The target is a glutaredoxin domain-containing protein from Oceanithermus, or possibly one domain of it.

Target sequence: MNPPEVVLLTAPGCRRSERVRRAFKRAGLPFRELPLDDPEGARIAAEHRILASPGILVCGQPVGVFELFPECRFDPARLAARLKEVAPC

Starting nanobody, numbered sequentially like the target: QVQLAETGGGLVQPGGARTLSCAASESSSNILYWGWYRQAPGKPRELVAEIFRTRLIVYGDSLKGRFTISRDNAANTVNLQMNNLAPEDTALYYCNAMFVKRGRKYSYWGQGTQVTVSS

The predicted pose of the binder on its target:
Amino acid sequence: MNPPEVVLLTAPGCRRSERVRRAFKRAGLPFRELPLDDPEGARIAAEHRILASPGILVCGQPVGVFELFPECRFDPARLAARLKEVAPC
Amino acid sequence: QVQLAETGGGLVQPGGARTLSCAASESSSNILYWGWYRQAPGKPRELVAEIFRTRLIVYGDSLKGRFTISRDNAANTVNLQMNNLAPEDTALYYCNAMFVKRGRKYSYWGQGTQVTVSS
């Protein structure tokens, strides 16, 4: 079993969380979503000092939303570059 | 040593289609990402398409949605469907794969397969 290498930490009612979720789904990207009000999501956010929603982790490493969304659009090449840097996980 | 074997190249008419296949000599489960690059005479090598173990796919900018990459884990292959081919697609197409062995990453390249689109 290979868990998804991308984790999305979300907040209820957060428009940016919804936008990122929608972009990942449209791209066909498997990801694990963890709400920040869930104990596991809160623990991971605290561990990585993630202070805003959404949080994105790639192979357990935090990645800024703007790094993956230049000009507010998801760029799969940026995610690919980060995966090449940090994988395997 | 890992070997990558490309097949499917050849001469094709403009507007035609081709499928390239690349077979890996070792299990594709150890491949983090693999795909296709191409190089036309006098031009730098460019990304055509690559697919990650996470199923993320990246296409090169110049393809205009005409190419589709897929993988077949049972056959240990990565395939490139090329549609609506034009003379500018004439190039040597290379398979490339990044393997993980003992936590280290190793890049392998195939010998390349020529695709020629008649003008």

All structures and binding outcomes here are computed predictions, and none has been measured.

What happens when the starting nanobody takes L32V, F52Y and V100A? Its Leu32 in CDR1 touches target Ala87, Phe52 in CDR2 lies against helical Ala80, Leu83 and Lys84, and Val100 in CDR3 meets Pro88. The candidate ranks far lower, with no reliable placement on the target. Trimming two nonpolar side chains and adding a hydroxyl near the helix could each hurt, but their effects cannot be separated.

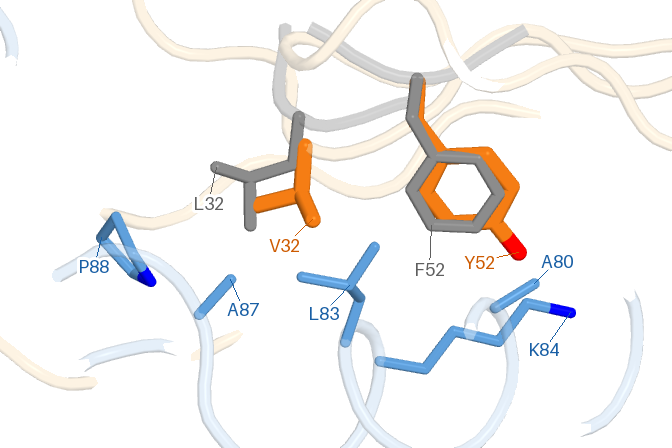
F52Y and L32V near target Ala80, Leu83, Lys84 and Ala87, with old side chains gray, new ones orange and target residues blue. Only one of the repeated predictions is pictured each time, with dashes for its possible hydrogen bonds; some don't hold up in repeat predictions, and the text doesn't count them.

How does the starting design respond to L32W, F52W and T54F, where the old residues touch target Ala87, the helix and Glu5, respectively? Predicted affinity increases, and this candidate becomes the running best. Trp32 reaches target Cys59 and Pro88, Trp52 keeps the helix contacts, and Phe54 covers Leu29 and Leu83 as well as Glu5. Together, the larger rings probably bury more nonpolar surface.

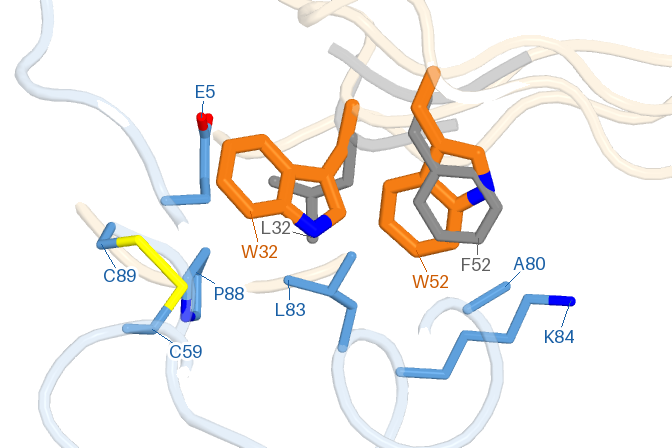
L32W and F52W near target Cys59, Ala80, Leu83, Lys84 and Pro88.

In CDR2, Leu56 nestles among target Leu29, Pro76, Leu79 and Ala80, while Ile57 only grazes Pro76. What do L56A and I57T do? Predicted affinity decreases sharply, and the model finds no dependable binding arrangement. Shortening the leucine is the likelier cause, since alanine would leave that hydrophobic patch largely uncovered.

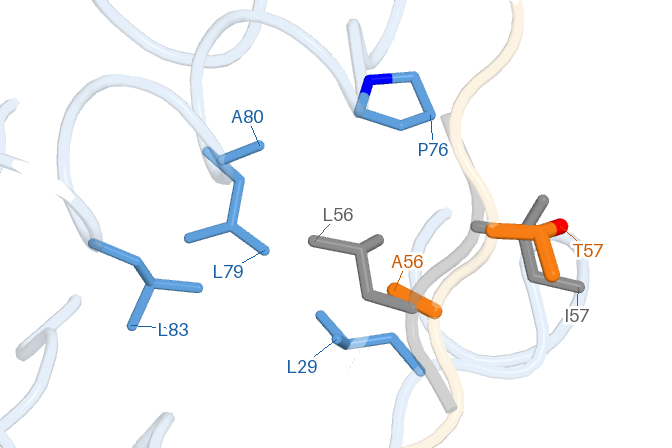
L56A and I57T, overlaid on the earlier pose, near target Leu29, Pro76, Leu79 and Ala80.

How do V58L and K105Q fare? Binder Val58 rests on target Pro76 and Ala77, and Lys105 in CDR3 hydrogen-bonds to the backbone of Lys84 and Val86 while leaning on Pro88. This candidate ranks much lower, and its position on the target is uncertain. Leucine may crowd the helix, or neutral glutamine may be a poor substitute for lysine's charged tip beside backbone carbonyls.

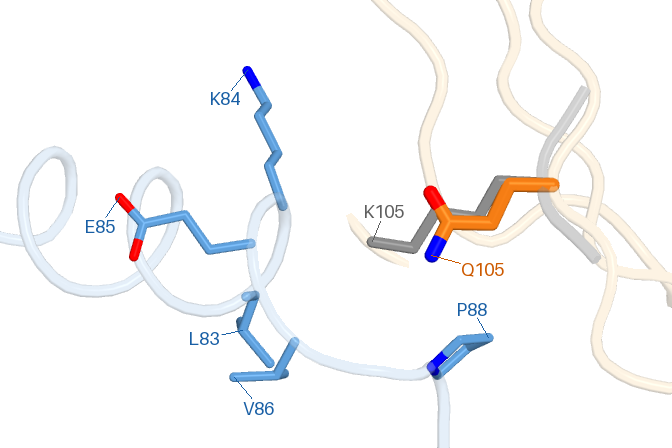
K105Q, overlaid on the earlier pose, near target Lys84, Val86 and Pro88.

Binder Arg53 forms a salt bridge with target Glu5, while Leu56 and Val58 cover the patch around Pro76. What follows from R53K, L56S and V58T? A large decrease in predicted affinity follows, with no trustworthy model of the complex. Lysine keeps the positive charge, so suspicion falls mainly on the two hydroxyl groups brought to a nonpolar surface.

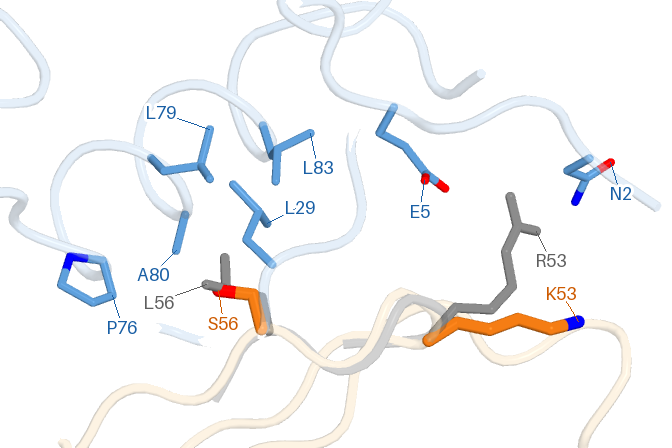
L56S and R53K, overlaid on the earlier pose, near target Glu5, Leu29 and Leu79.

What is the effect of Y33Q, at a CDR1 tyrosine that lies against target Lys84? The candidate ranks lower. Gln33 makes no lasting contact, and the binder also loses its salt bridge to Glu5 and its hydrogen bond to Val86. A flat ring probably supports the lysine's hydrocarbon stem better than a flexible amide does.

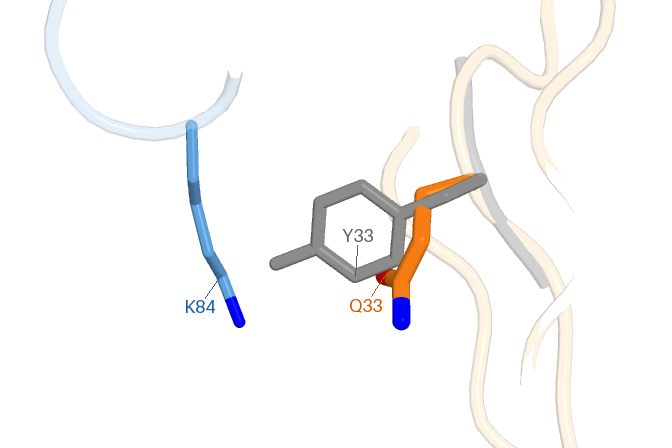
Y33Q beside target Lys84.

Ile31 in CDR1 has no consistent contact with the target, and Arg55 in CDR2 just brushes Pro30. Where do I31V and R55G place the design? It ranks higher, and both mutations pass into the running best. Neither new residue holds a target contact, but binder Phe54 now reaches Pro30, while Trp32 leaves Cys59. Glycine may let the loop settle closer, though the contacts cannot say which mutation helps.

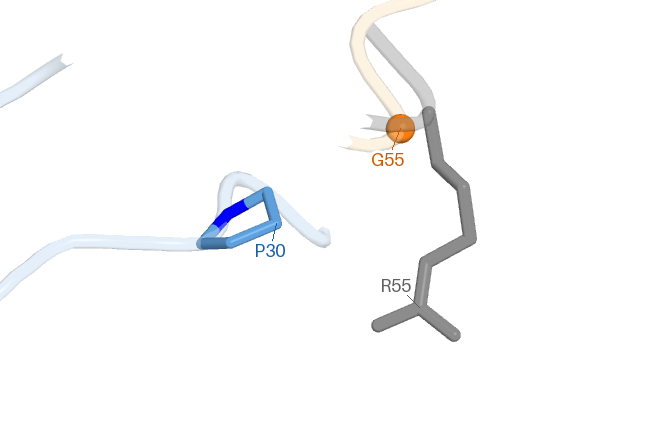
R55G beside target Pro30.

What does F54A do, given that binder Phe54 spans target Glu5, Leu29, Pro30 and Leu83? Predicted affinity decreases. Ala54 retains only the contact with Glu5. As this mutation is made alone, it is good evidence that the ring contributes, probably by filling the nonpolar space between the target's loop residues and its helix.

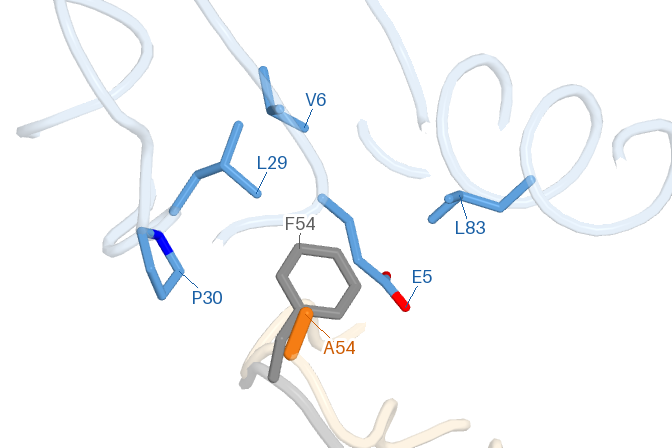
F54A among target Glu5, Val6, Leu29, Pro30 and Leu83.

How does R53L compare, replacing the binder arginine that pairs with target Glu5? It ranks below the running best. Leu53 turns to Met1 and Pro3 at the target's N-terminus, and nearby contacts rearrange: Phe54 loses Glu5 and Leu56 loses Leu29. Touching a probably mobile chain end seems a poor exchange for the charge pair and the earlier packing.

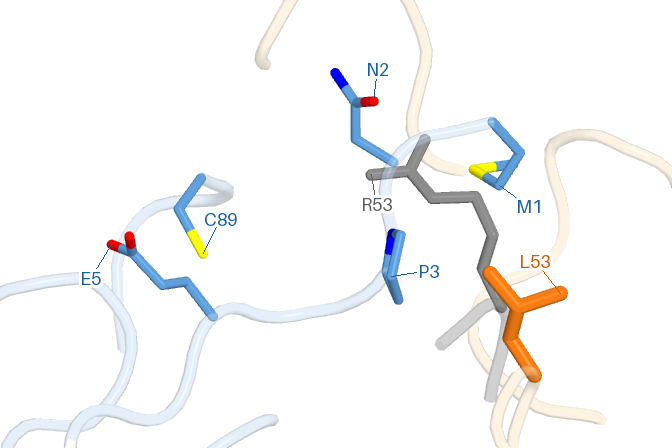
R53L near target Met1, Pro3 and Glu5.

Binder Trp32 contacts target Leu83 and Pro88, Val100 also meets Pro88, and Gly103 in CDR3 skims it. What comes of W32S, V100L and G103L? Predicted affinity decreases. Ser32 has no stable contact, Leu100 stays on Pro88, and Leu103 still hardly reaches it. Losing the tryptophan's broad surface is a plausible cause, although three simultaneous mutations leave that open.

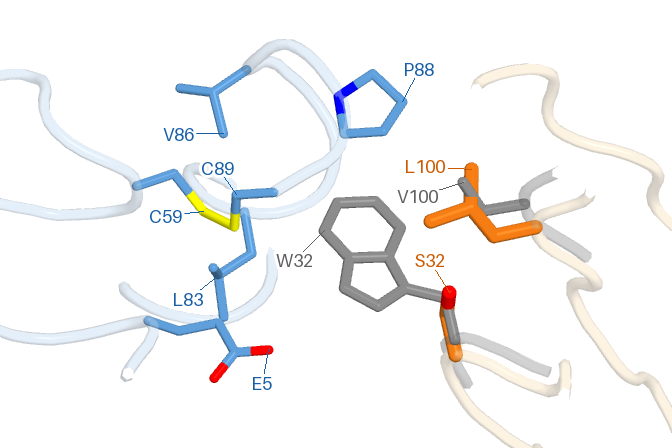
W32S and V100L near target Leu83 and Pro88.

And what of V100L by itself, at that same contact with target Pro88? This candidate ranks higher and takes over as the running best. Leu100 keeps the proline as its partner, while Trp32 loses Leu83 and Lys105 loses its bond to Val86. The contacts do not explain the gain, though leucine may cover the proline better. The previous decrease therefore probably comes from W32S, G103L or both.

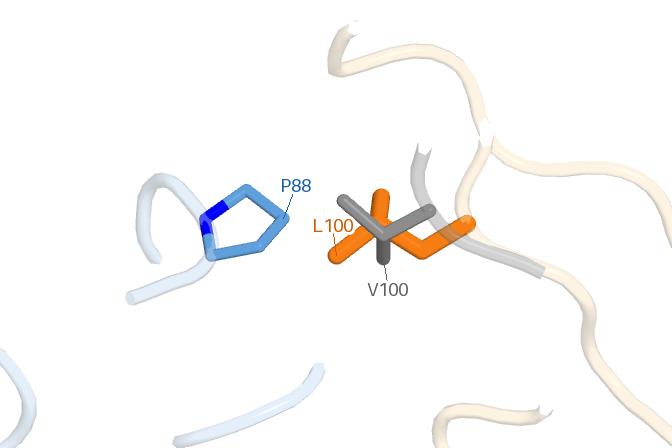
V100L beside target Pro88.

What happens with W52F and F54Y? Binder Trp52 lies on target Ala80, Leu83 and Lys84, and Phe54 now sits among Glu5, Val6, Leu29, Pro30 and Leu83. Predicted affinity decreases steeply. Phe52 keeps the same partners, but Tyr54 touches only Asn2 and Glu5. Its hydroxyl may be unwelcome in the nonpolar hollow, and the smaller ring at 52 may add to the loss.

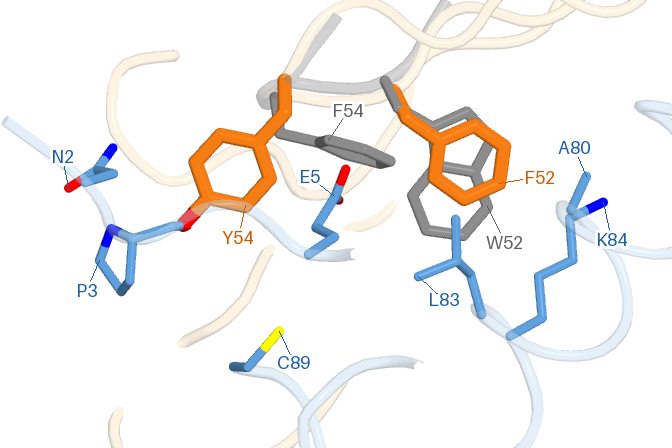
F54Y and W52F near target Asn2, Glu5, Ala80, Leu83 and Lys84.

Binder Leu56 contacts target Leu29, Leu79 and Ala80, next to Val58 on Pro76 and Ala77. How does the design take L56H and V58D? It ranks far lower, and the nanobody shifts on the target. His56 moves to Pro76 and Ala77, Asp58 has no persistent partner, and Tyr33 loses Lys84. The cost of burying polar or charged groups against this patch probably drives the movement.

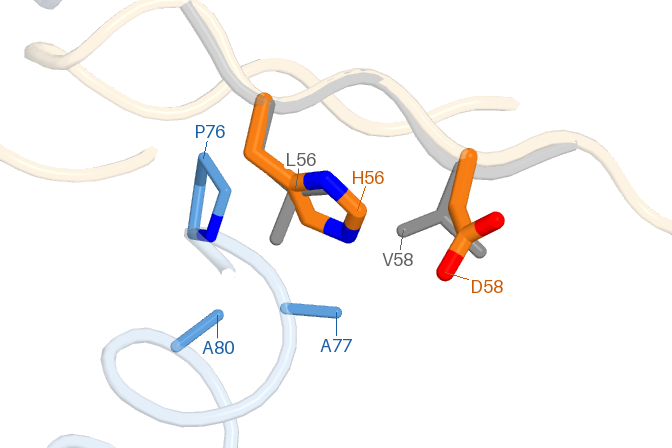
L56H and V58D near target Pro76, Ala77 and Ala80, with the old binder overlaid on the new pose.

What does L100Y change, where the binder's leucine rests against target Pro88? Predicted affinity decreases. Tyr100 still meets the proline, Trp32 picks up Glu5 and Cys89, and Lys105 regains its bond to Val86. These added contacts do not account for the result, and they show that a longer contact list need not mean a better design.

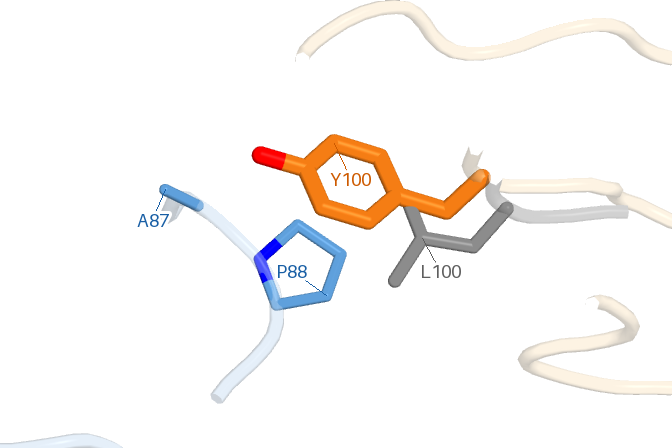
L100Y beside target Ala87 and Pro88.

How do G55S, L56Y and K105V rank together? Binder Gly55 lightly touches target Pro30, Leu56 fills the patch by Leu29 and Leu79, and Lys105 bonds to the Lys84 backbone beside Pro88. They rank much lower, leaving the model unsure where the nanobody sits. Tyrosine may be too bulky, valine's side chain cannot form the hydrogen bond, and serine may restrict the loop; any of these could contribute.

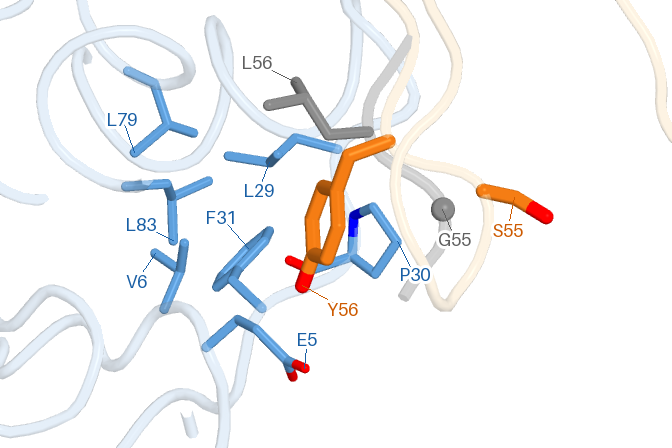
L56Y and G55S, overlaid on the earlier pose, near target Leu29, Pro30, Leu79 and Leu83.

Binder Trp52 covers the target helix, and Phe54 occupies the hollow between Val6, Pro30 and Leu83. What results from W52L and F54L? The decrease in predicted affinity is large. Leu52 loses Lys84, and Leu54 keeps only Glu5 and Leu29. Although binder Arg53 regains its salt bridge to Glu5, that does not compensate. Hydrophobic character alone seems insufficient here without the rings' size and shape.

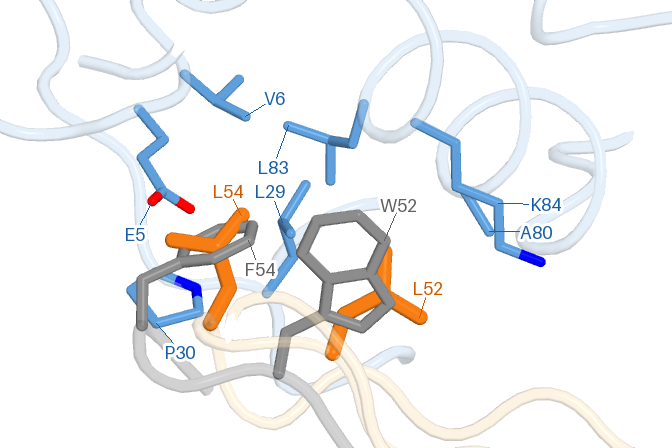
F54L and W52L near target Glu5, Leu29, Ala80, Leu83 and Lys84.

What about E50H and L100V, when Glu50 in CDR2 makes a salt bridge with target Lys84 and Leu100 touches Pro88? The candidate ranks far lower and cannot be placed with confidence. Earlier designs dock with Val100, so removing the negative charge opposite Lys84 is probably the main cause, with the return to valine adding some cost.

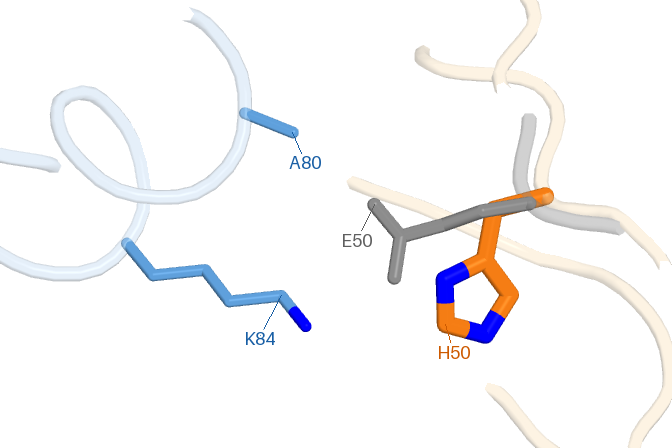
E50H near target Ala80 and Lys84.

Binder Ile57 sits at the fringe of target Pro76, and Val58 contacts Pro76 and Ala77. How do I57M and V58I turn out? Predicted affinity decreases. Met57 remains marginal, while Ile58 keeps the valine's partners and adds Ala80. The contacts offer no clear explanation; the extra bulk may fit poorly against the helix, or methionine may support the binder's own structure less well.

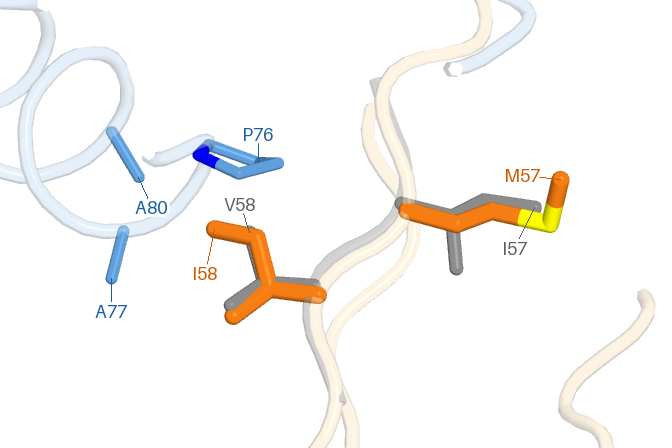
V58I and I57M near target Pro76, Ala77 and Ala80.

The best design overall is the candidate made with V100L alone, which carries I31V, L32W, F52W, T54F, R55G and V100L relative to the start. It ranks far higher than the starting nanobody, and its interface is predicted with confidence.

Its sequence is: QVQLAETGGGLVQPGGARTLSCAASESSSNVWYWGWYRQAPGKPRELVAEIWRFGLIVYGDSLKGRFTISRDNAANTVNLQMNNLAPEDTALYYCNAMFLKRGRKYSYWGQGTQVTVSS

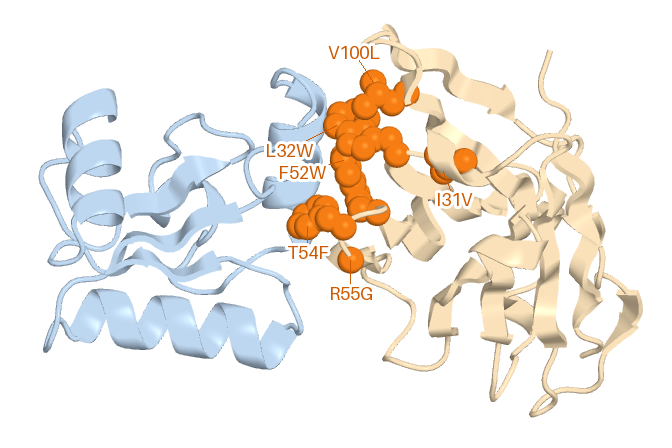
The whole final complex, with the target pale blue, the binder pale orange and side chains that differ from the start as orange spheres.

The predictions favor a binder that covers the target's helix from Pro76 to Lys84, and the loops beside it, with closely fitted nonpolar side chains. CDR2 carries most of this interface: Trp52 on Ala80, Leu83 and Lys84, Phe54 in the hollow by Val6, Leu29 and Pro30, Leu56 against Leu29, Leu79 and Ala80, and a compact Val58 on Pro76 and Ala77. At target Pro88, the favored partners are binder Trp32 and Leu100, with leucine ahead of both valine and tyrosine.

Target Lys84 is the polar focus, met by binder Glu50 with a negative charge, Tyr33 with a ring and Lys105 with a hydrogen bond to its backbone. Arginine is preferred to leucine at binder position 53, although its salt bridge to Glu5 comes and goes.

The predictions argue against shrinking the rings at binder positions 32, 33, 52 and 54, adding a hydroxyl at 54, putting polar or differently sized residues at 56 and 58, and giving up the charges at 50 and 105. The evidence is most direct at 33, 53, 54 and 100, where single mutations are tested; elsewhere it rests on mutations made together.